Client: Which surface of the target does this nanobody cover? The target is an SMI1/KNR4 family protein from Gimesia fumaroli.

Target sequence: MTPYYKSMQKSVTRLIEQLNQYQKDSSILEVKEEWLAEIENKYPRMPEDLKELYLTLGYGSIASSSYMIHIPTEPDEIYDEETAKGLEGILIVGDDFSGTCEAYNAKQGWLFGTIGSHGQFEEYGPEVPGLVHFLIDWFVEDK

Starting nanobody: QVQLVESGGGLVQPGRSLRLSCAASGYDISKMFVAWYRQAPGKQRELVASISEQMPPGYADSVKGRFTISRDNGKNTVYLQMNSLKPEDTAVYYCNVWGKGYWGQGTQVTVSS

Structure prediction before any mutation:
């Protein structure tokens, strides 16, 4: 019989290894499983690599506050009421401190994208399927 | 224009307490995701505590049990109660609303014997 557990996805392992070089310049807080479970109760089928990232790393600021990893956050906790209305069901997961955020459209297949300074969500293409892959690109030496 | 103003810093002896305030103007932060950061001389800015409407407060391990983040909806203000202060808590403390890029000017906390 094969083992009943599943190893962490290789992309998550790679990202964690990359982030180790910034450990002294990062400030990370713990994520509890119950927080993710509450979010997934409202928005089913949260991506597994995203859950693994949170439960292995946590959330917070990375590399001298060059990037912020959010717990999945409703727009009305971040944007004004008018802007948040246009983003219903889009959960913010990242912030580059410039007014641009990364997010998932949790009510439409957890499609990954960005919210620009104008408050509009735009999907990334399939080459950047989620926050883990986005962060690998962000923290790998500039491609 | 949105502004965040931190206050309540000062010079105190180890073991004492301070209460920091982050007051917002031009923007309602009463249900926003707000965090306190600190930056000591020669160090990087460090996330200390966060408050959210949907999740329990988060704390860095170095301050758990000593610091408490809270908010007062009527005053559009977020607080950081800092108890049992240690010299390593010496830093400029900033508050920030996540996703908006809003930072305050900071308030100095100095803990020395």
């Amino acid at each position: 019989m094969t083992p009943y557990y599943k190893s962490m996805q290789k992309s998550v392992t790679r990202l964690i290894e990359q982030l180790n070089q910034y450990q002294k310049d990062s400030s990370i807080l713990e994520v509890k499983e119950e927080w993710l479970a509450e979010i997934e109760n409202k928005y089913p089928r949260m991506p597994e690599d995203l859950k693994e990232l949170y439960l292995t790393l946590g959330y917070g600021s990375i590399a001298s506050s060059s990037y912020m990893i959010h717990i999945p956050t409703e727009p009305d906790e971040i944007y004004d009421e008018e802007t948040a209305k246009g983003l219903e069901g889009i959960l913010i997961v990242g912030d580059d401190f410039s007014g641009t955020c990364e997010a998932y459209n949790a009510k439409q297949g957890w499609l990954f994208g960005t919210i620009g300074s104008h408050g509009q969500f735009e999907e990334y293409g399939p080459e950047v399927p989620g926050l883990v892959h986005f962060l690998i690109d962000w923290f790998v030496e500039d491609k | 224009q949105v502004q965040l103003v931190e206050s309540g810093g000062g010079l105190v002896q180890p073991g004492r307490s301070l209460r920091l305030s982050c007051a917002a103007s031009g923007y309602d932060i009463s249900k926003m995701f707000v965090a306190w950061y600190r930056q000591a001389p020669g160090k990087q800015r460090e996330l200390v505590a966060s408050i959210s409407e949907q999740m329990p407060p988060g704390y860095a391990d170095s301050v758990k049990g000593r610091f408490t983040i809270s908010r007062d909806n009527g005053k559009n203000t977020v607080y950081l109660q800092m108890n049992s202060l240690k010299p390593e808590d010496t830093a400029v403390y900033y508050c920030n609303v996540w996703g908006k890029g809003y930072w305050g000017q900071g308030t100095q906390v100095t803990v020395s014997s």

Consultant: It covers a patchwork of helices, strands and loops. The target's acidic Glu77 and hydrophobic Ile78 meet CDR1, Trp35, Ile39 and Tyr59 meet CDR2, and Met68, His70 and Asp95 meet CDR3. The binder's framework reaches the target's Ser27, Leu29 and Phe97. Numbering runs sequentially along each chain, not by an antibody scheme. Every structure and binding outcome here is computed rather than measured.

Client: Each candidate mutates the binder and faces the incumbent, the best design so far. With tryptophan 98 to valine in CDR3, is predicted binding stronger or weaker?

Consultant: Much stronger, so this becomes the incumbent. Valine keeps tryptophan's packing against the target's Met68 and His70, while the binder's Leu47 gains contacts with the target's Ser61 and Met68. The smaller side chain probably lets the surrounding surfaces settle together.

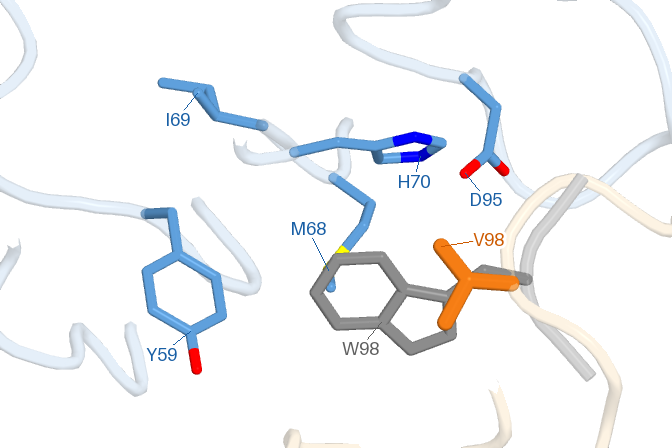
Tryptophan 98 to valine near the target's Met68 and His70, with the old side chain gray, the new one orange and target residues blue. In every panel, a dashed line is a polar contact in that particular model; the discussion ignores those that don't recur across predictions.

Client: How is predicted binding affected by proline 56 to serine, tyrosine 59 to arginine and glycine 99 to alanine?

Consultant: Very negatively. Ser56 still touches the target's Trp35, and Arg59, like the tyrosine, makes little contact. Ala99 adds packing on the target's Ile78, but the binder's Val98 loses Met68 and its Lys100 loses a hydrogen bond to Ile78. Crowding in CDR3 is possible, though no mutation is isolated.

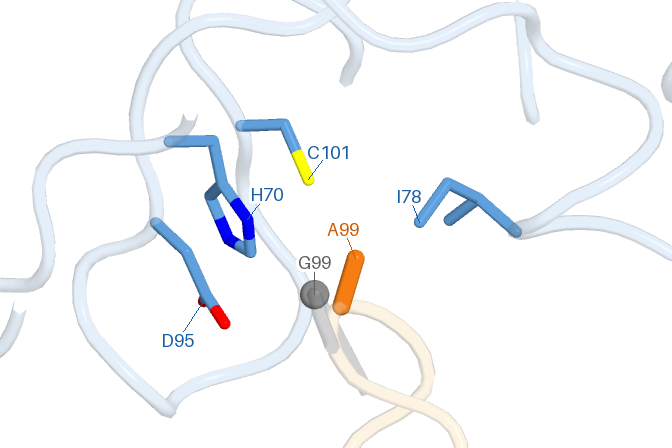
Glycine 99 to alanine near the target's Ile78 and Asp95.

Client: Do glycine 58 to asparagine and valine 98 to threonine give a stronger predicted binder?

Consultant: No, a weaker one. Asn58 hydrogen-bonds to the target's Tyr59, which glycine only grazes. Thr98 hydrogen-bonds to the target's His70 but gives up Met68. The new bonds may not repay the cost of burying polar groups and losing hydrophobic contact.

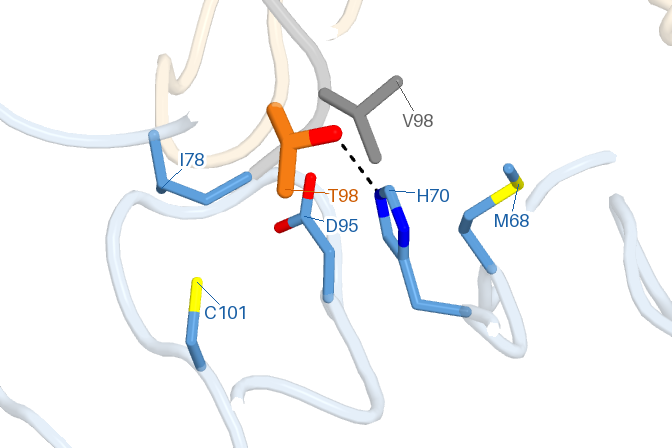
Valine 98 to threonine near the target's Met68, His70 and Asp95.

Client: Are phenylalanine 33 to tyrosine, serine 50 to alanine and glycine 58 to serine together predicted to be enhancing, neutral or detrimental?

Consultant: Detrimental. Tyr33 keeps the backbone bond to the target's Glu77, and Ser58 remains peripheral. Ala50 lacks the hydroxyl that bonds to the target's Tyr59, and the binder's Leu47 loses the target's Ser27, Leu29 and Ser61. Those losses plausibly matter, but the blame cannot be divided.

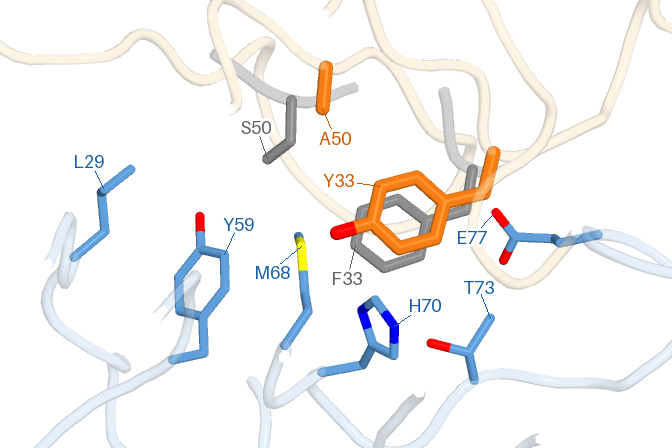
Phenylalanine 33 to tyrosine and serine 50 to alanine, with the target's Tyr59, His70 and Glu77.

Client: True or false: proline 56 to histidine with glycine 58 to asparagine boosts predicted affinity.

Consultant: False; it falls sharply. Proline rests against the target's Trp35, which histidine hardly reaches. Asn58 gains the target's Leu29 and a bond to Glu30's backbone, apparently too little compensation. Replacing rigid proline and flexible glycine may also reshape CDR2.

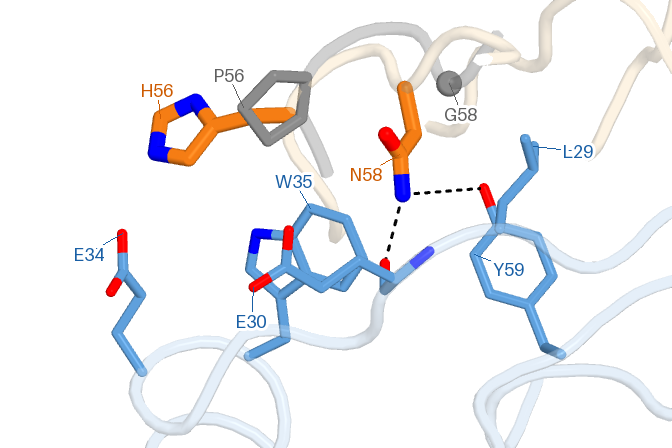
Proline 56 to histidine and glycine 58 to asparagine near the target's Leu29, Glu30 and Trp35.

Client: Which describes the model with methionine 32 to lysine, glutamate 53 to lysine and lysine 100 to arginine: a stronger binder or a weaker one?

Consultant: A stronger one, and all three mutations carry forward. Lys32 keeps methionine's packing on the target's Glu77 and adds hydrogen bonds to the backbone of Asp76 and Tyr79. Lys53 forms salt bridges with the target's Glu74 and Asp76, where glutamate makes almost no contact. Arg100 holds the target's Ile78 as lysine does. Positive charge probably suits this acidic patch, although the credit belongs to the set.

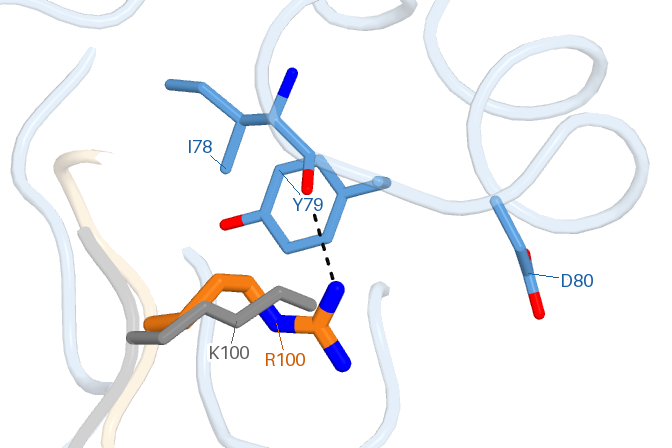
Lysine 100 to arginine beside the target's Ile78 and Tyr79.

Client: What do glutamine 54 to leucine and methionine 55 to isoleucine do to predicted binding?

Consultant: They improve it, making a new incumbent. Leu54 packs against the target's Ile39 and Glu74, whereas glutamine only brushes Glu74. Ile55 retains the target's Trp35, Ile39 and Ile71 and adds Tyr59. The pair seems to cover this hydrophobic patch more fully. The binder's Lys64 also gains a salt bridge to the target's Glu30.

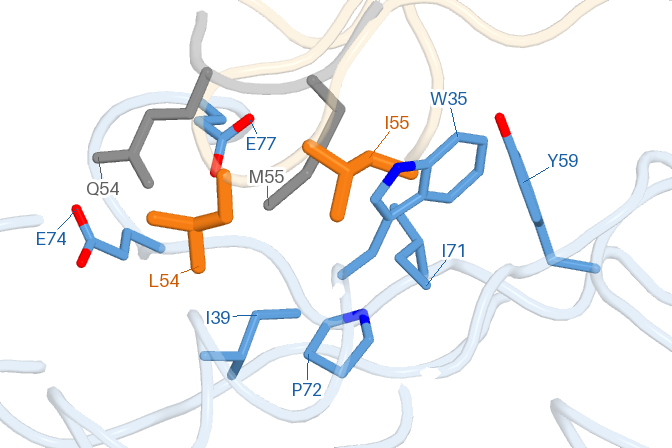
Glutamine 54 to leucine and methionine 55 to isoleucine among the target's Trp35, Ile39, Tyr59 and Ile71.

Client: Is phenylalanine 33 to tyrosine, alone, predicted to bind more strongly?

Consultant: No, about as well, so phenylalanine stays. Either ring packs on the target's His70 and Thr73, with the backbone bonded to Glu77. Tyrosine loses the target's Ile78, and its hydroxyl finds no partner across the interface.

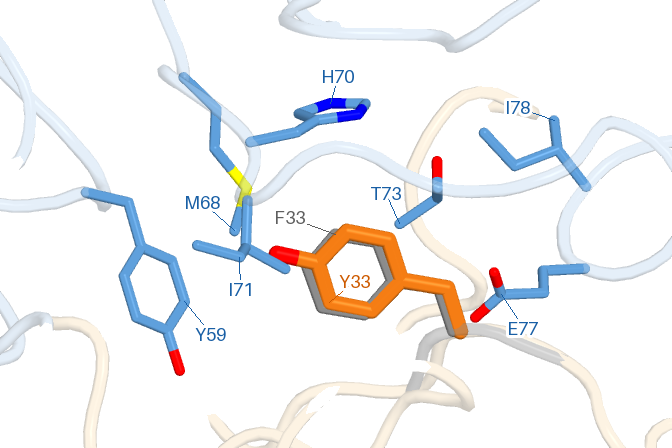
Phenylalanine 33 to tyrosine near the target's His70, Thr73 and Glu77.

Client: How would you classify the predicted effect of serine 50 to tyrosine, lysine 53 to serine and proline 56 to phenylalanine?

Consultant: Strongly detrimental. Tyr50 still bonds to the target's Tyr59 and adds packing. However, Ser53, while bonding to the target's Glu77, forfeits the salt bridges to Glu74 and Asp76, and Phe56 lets go of Trp35. Either loss could contribute.

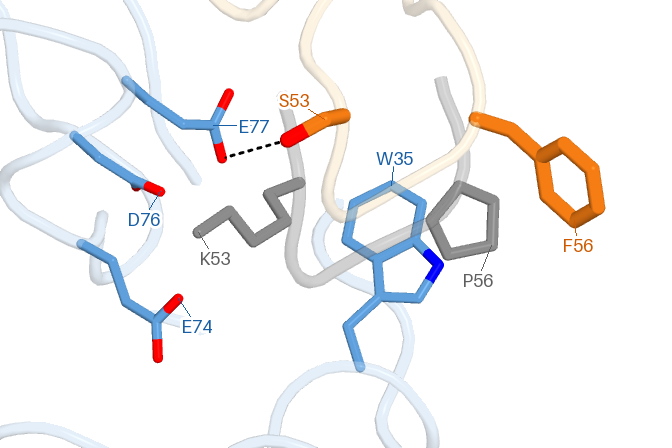
Lysine 53 to serine and proline 56 to phenylalanine, with the target's Trp35, Glu74 and Asp76.

Client: True or false: the binder's tyrosine 59 to threonine raises predicted affinity.

Consultant: False; it stays about level, and the incumbent stands. Both side chains merely skim the target's Leu29, so the ring probably contributes little.

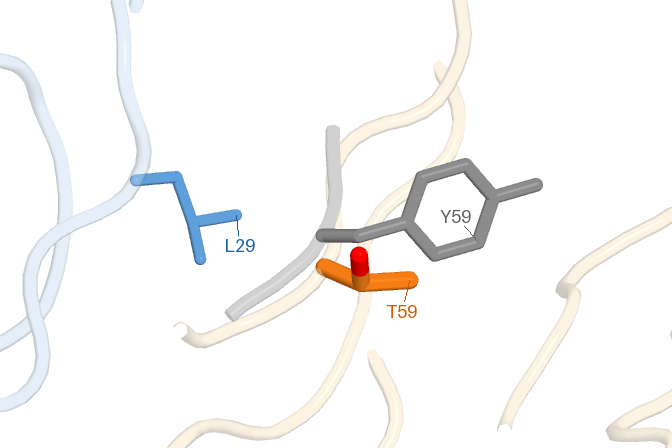
The binder's tyrosine 59 to threonine beside the target's Leu29.

Client: Is leucine 54 to asparagine with glycine 99 to isoleucine a stronger or weaker binder in the model?

Consultant: Far weaker. Polar Asn54 gives up leucine's packing on the target's Ile39 and Glu74. Ile99 presses on the target's Ile78 and Tyr79 where glycine makes only light contacts, and the binder's Val98 loses Met68. Lost hydrophobic cover and a displaced CDR3 are both plausible causes.

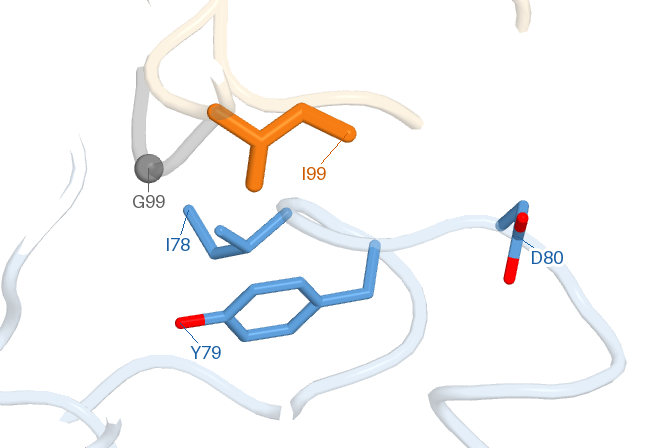
Glycine 99 to isoleucine near the target's Ile78 and Tyr79, with the old binder laid onto the new pose.

Client: How does predicted binding respond to tyrosine 27 to aspartate, glycine 58 to tyrosine and arginine 100 to histidine?

Consultant: Very badly, and the placement is too uncertain to describe new contacts. In the incumbent, Tyr27 bonds to the backbone of the target's Ile78, and Arg100 lies against Ile78 and Tyr79. Disturbing these, or adding bulk at Gly58, could be responsible.

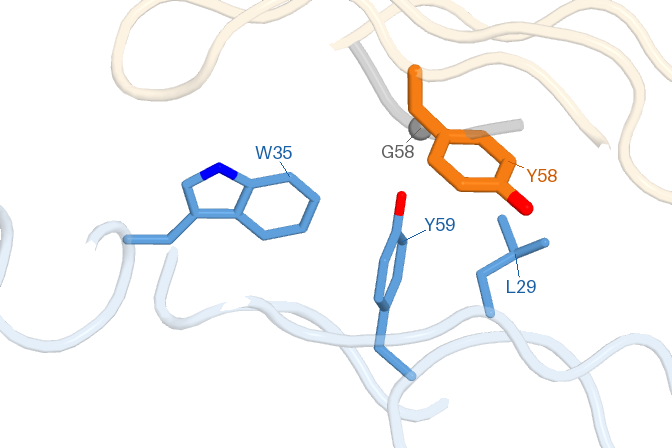
Glycine 58 to tyrosine with the target's Leu29, Trp35 and Tyr59.

Client: Does lysine 32 to isoleucine give a stronger predicted binder?

Consultant: No, a much weaker one. Isoleucine still touches the target's Glu77 but loses Ile78 and the hydrogen bond to Asp76's backbone. This lone mutation suggests that lysine's reach and charged tip matter beside the acidic patch.

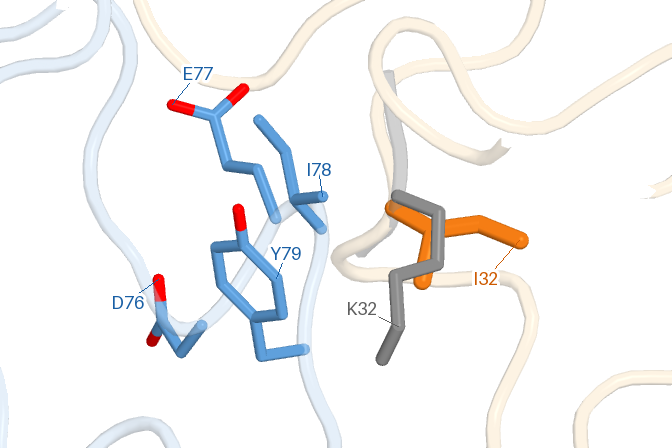
Lysine 32 to isoleucine near the target's Asp76, Glu77 and Ile78.

Client: Is valine 98 to glutamine with glycine 99 to tryptophan expected to be enhancing, neutral or detrimental?

Consultant: Detrimental. Gln98 trades packing on the target's Met68 and His70 for a bond to Ile78's backbone. Trp99 spreads over the target's Ile78, Tyr79 and Asp95, while the binder's Arg100 loses Ile78. The new contacts seem to displace more useful ones.

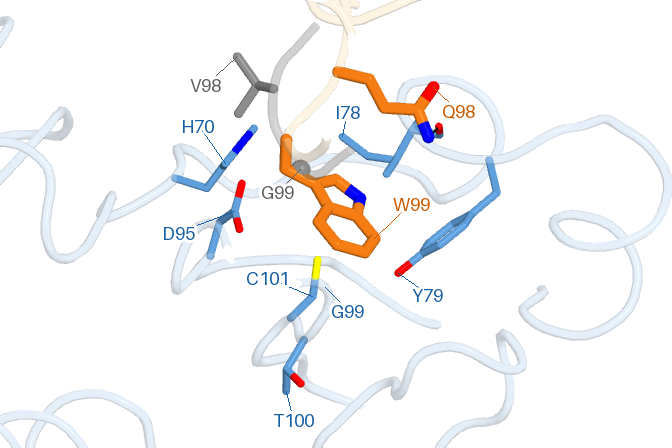
Valine 98 to glutamine and glycine 99 to tryptophan near the target's His70, Ile78, Tyr79 and Asp95.

Client: True or false: lysine 31 to asparagine, phenylalanine 33 to aspartate and lysine 53 to histidine lift predicted affinity.

Consultant: False; it drops steeply. The binder's position 31 makes little contact either way. Asp33 swaps aromatic packing for a bond to the target's Thr73 and brings negative charge near Glu77. His53 loses the salt bridges to the target's Glu74 and Asp76. Together they probably spoil the charge match.

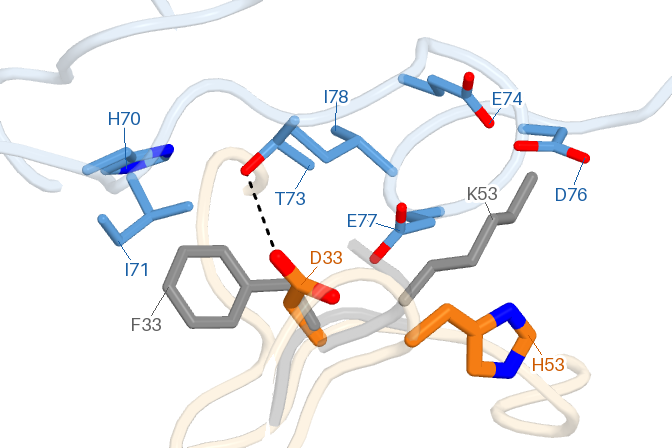
Phenylalanine 33 to aspartate and lysine 53 to histidine near the target's Thr73, Glu74, Asp76 and Glu77.

Client: Which better describes serine 50 to tryptophan in the predictions, stronger or weaker?

Consultant: Weaker, by a wide margin. Tryptophan packs on the target's Leu29 and Tyr59 but loses serine's hydrogen bond, and the binder's Leu47 parts from the target's Ser27 and Leu29. Since candidates with alanine or tyrosine here also fall behind, I infer a preference for both small size and a hydroxyl.

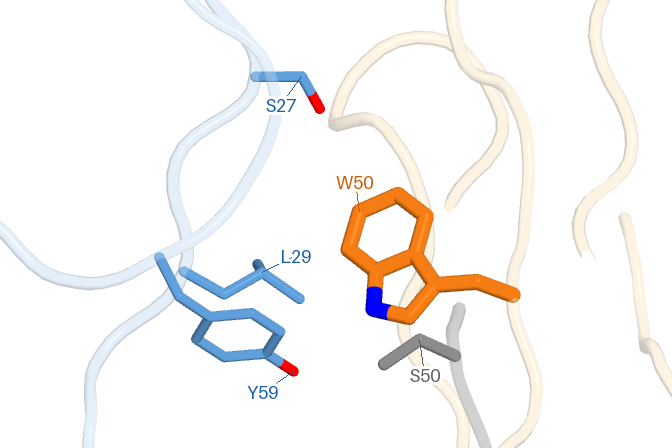
Serine 50 to tryptophan near the target's Ser27, Leu29 and Tyr59.

Client: How is modelled binding affected by tyrosine 27 to tryptophan and valine 98 to lysine?

Consultant: Negatively. Trp27 lacks the hydroxyl that bonds to the backbone of the target's Ile78. Lys98 keeps the target's His70 and gains a salt bridge with Asp95, but leaves Met68. That bridge apparently cannot offset the combined losses.

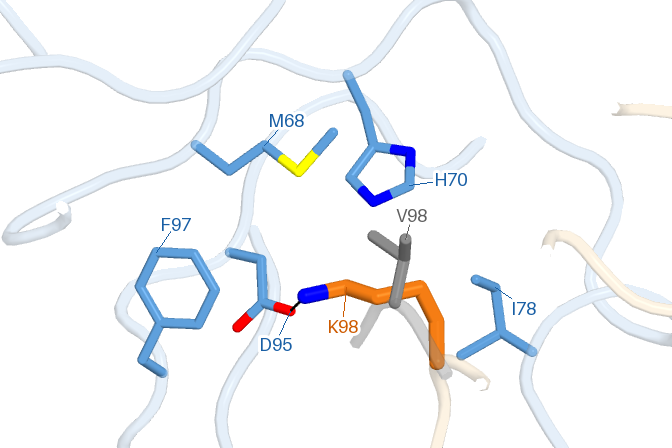
Valine 98 to lysine near the target's Met68, His70 and Asp95.

Client: Is glycine 99 to glutamate predicted to bind more strongly?

Consultant: No, more weakly. Glutamate adds packing on the target's Ile78 and Tyr79, but the binder's Val98 loses Met68 and its Arg100 loses Ile78. Charge repulsion may contribute, but candidates with uncharged replacements also suffer, suggesting that this spot needs glycine's size or flexibility.

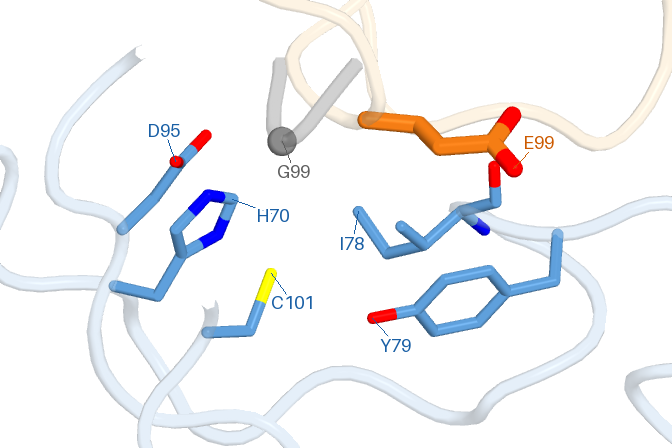
Glycine 99 to glutamate near the target's Ile78, Tyr79 and Asp95.

Client: Which design comes out best, and what does this target want?

Consultant: The incumbent carrying Lys32, Lys53, Leu54, Ile55, Val98 and Arg100. It is predicted to bind far better than the start, with a confidently modelled interface.

Final nanobody: QVQLVESGGGLVQPGRSLRLSCAASGYDISKKFVAWYRQAPGKQRELVASISKLIPPGYADSVKGRFTISRDNGKNTVYLQMNSLKPEDTAVYYCNVVGRGYWGQGTQVTVSS

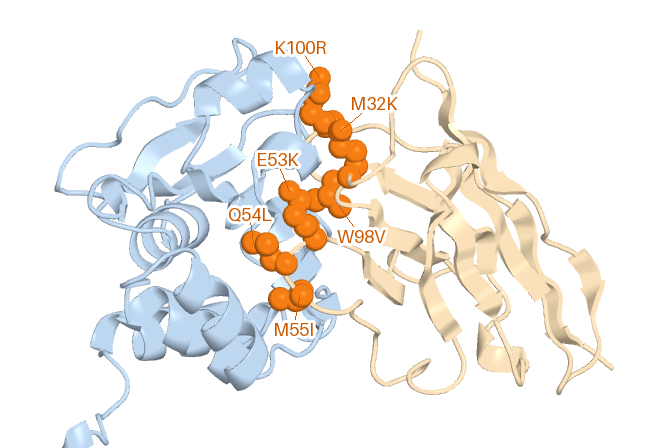
The whole final complex, target pale blue and binder pale orange, with side chains that differ from the start as orange spheres.

Consultant: The predictions favor long, positive side chains at binder positions 32 and 53, facing the target's Glu74, Asp76 and Glu77, and an aromatic ring at 33. They favor hydrophobic Leu54, Ile55 and Pro56 over the target's Trp35, Ile39 and Ile71, and compact, nonpolar Val98 against its Met68 and His70. The binder's Tyr27 and Arg100 hold the target's Ile78, while Ser50 bonds to the target's Tyr59. In the framework, Leu47, Lys64 and Trp103 meet the target's Leu29, Glu30 and Phe97, respectively.

They disfavor bulk at binder position 50, replacing Gly99 and shortening Lys32. With less certainty, because these mutations come in groups, they also disfavor negative charge facing the acidic patch, polar side chains at 54 or 98, and replacing Pro56 or Gly58. Above all, avoid buying a new contact at the cost of those its neighbors already make.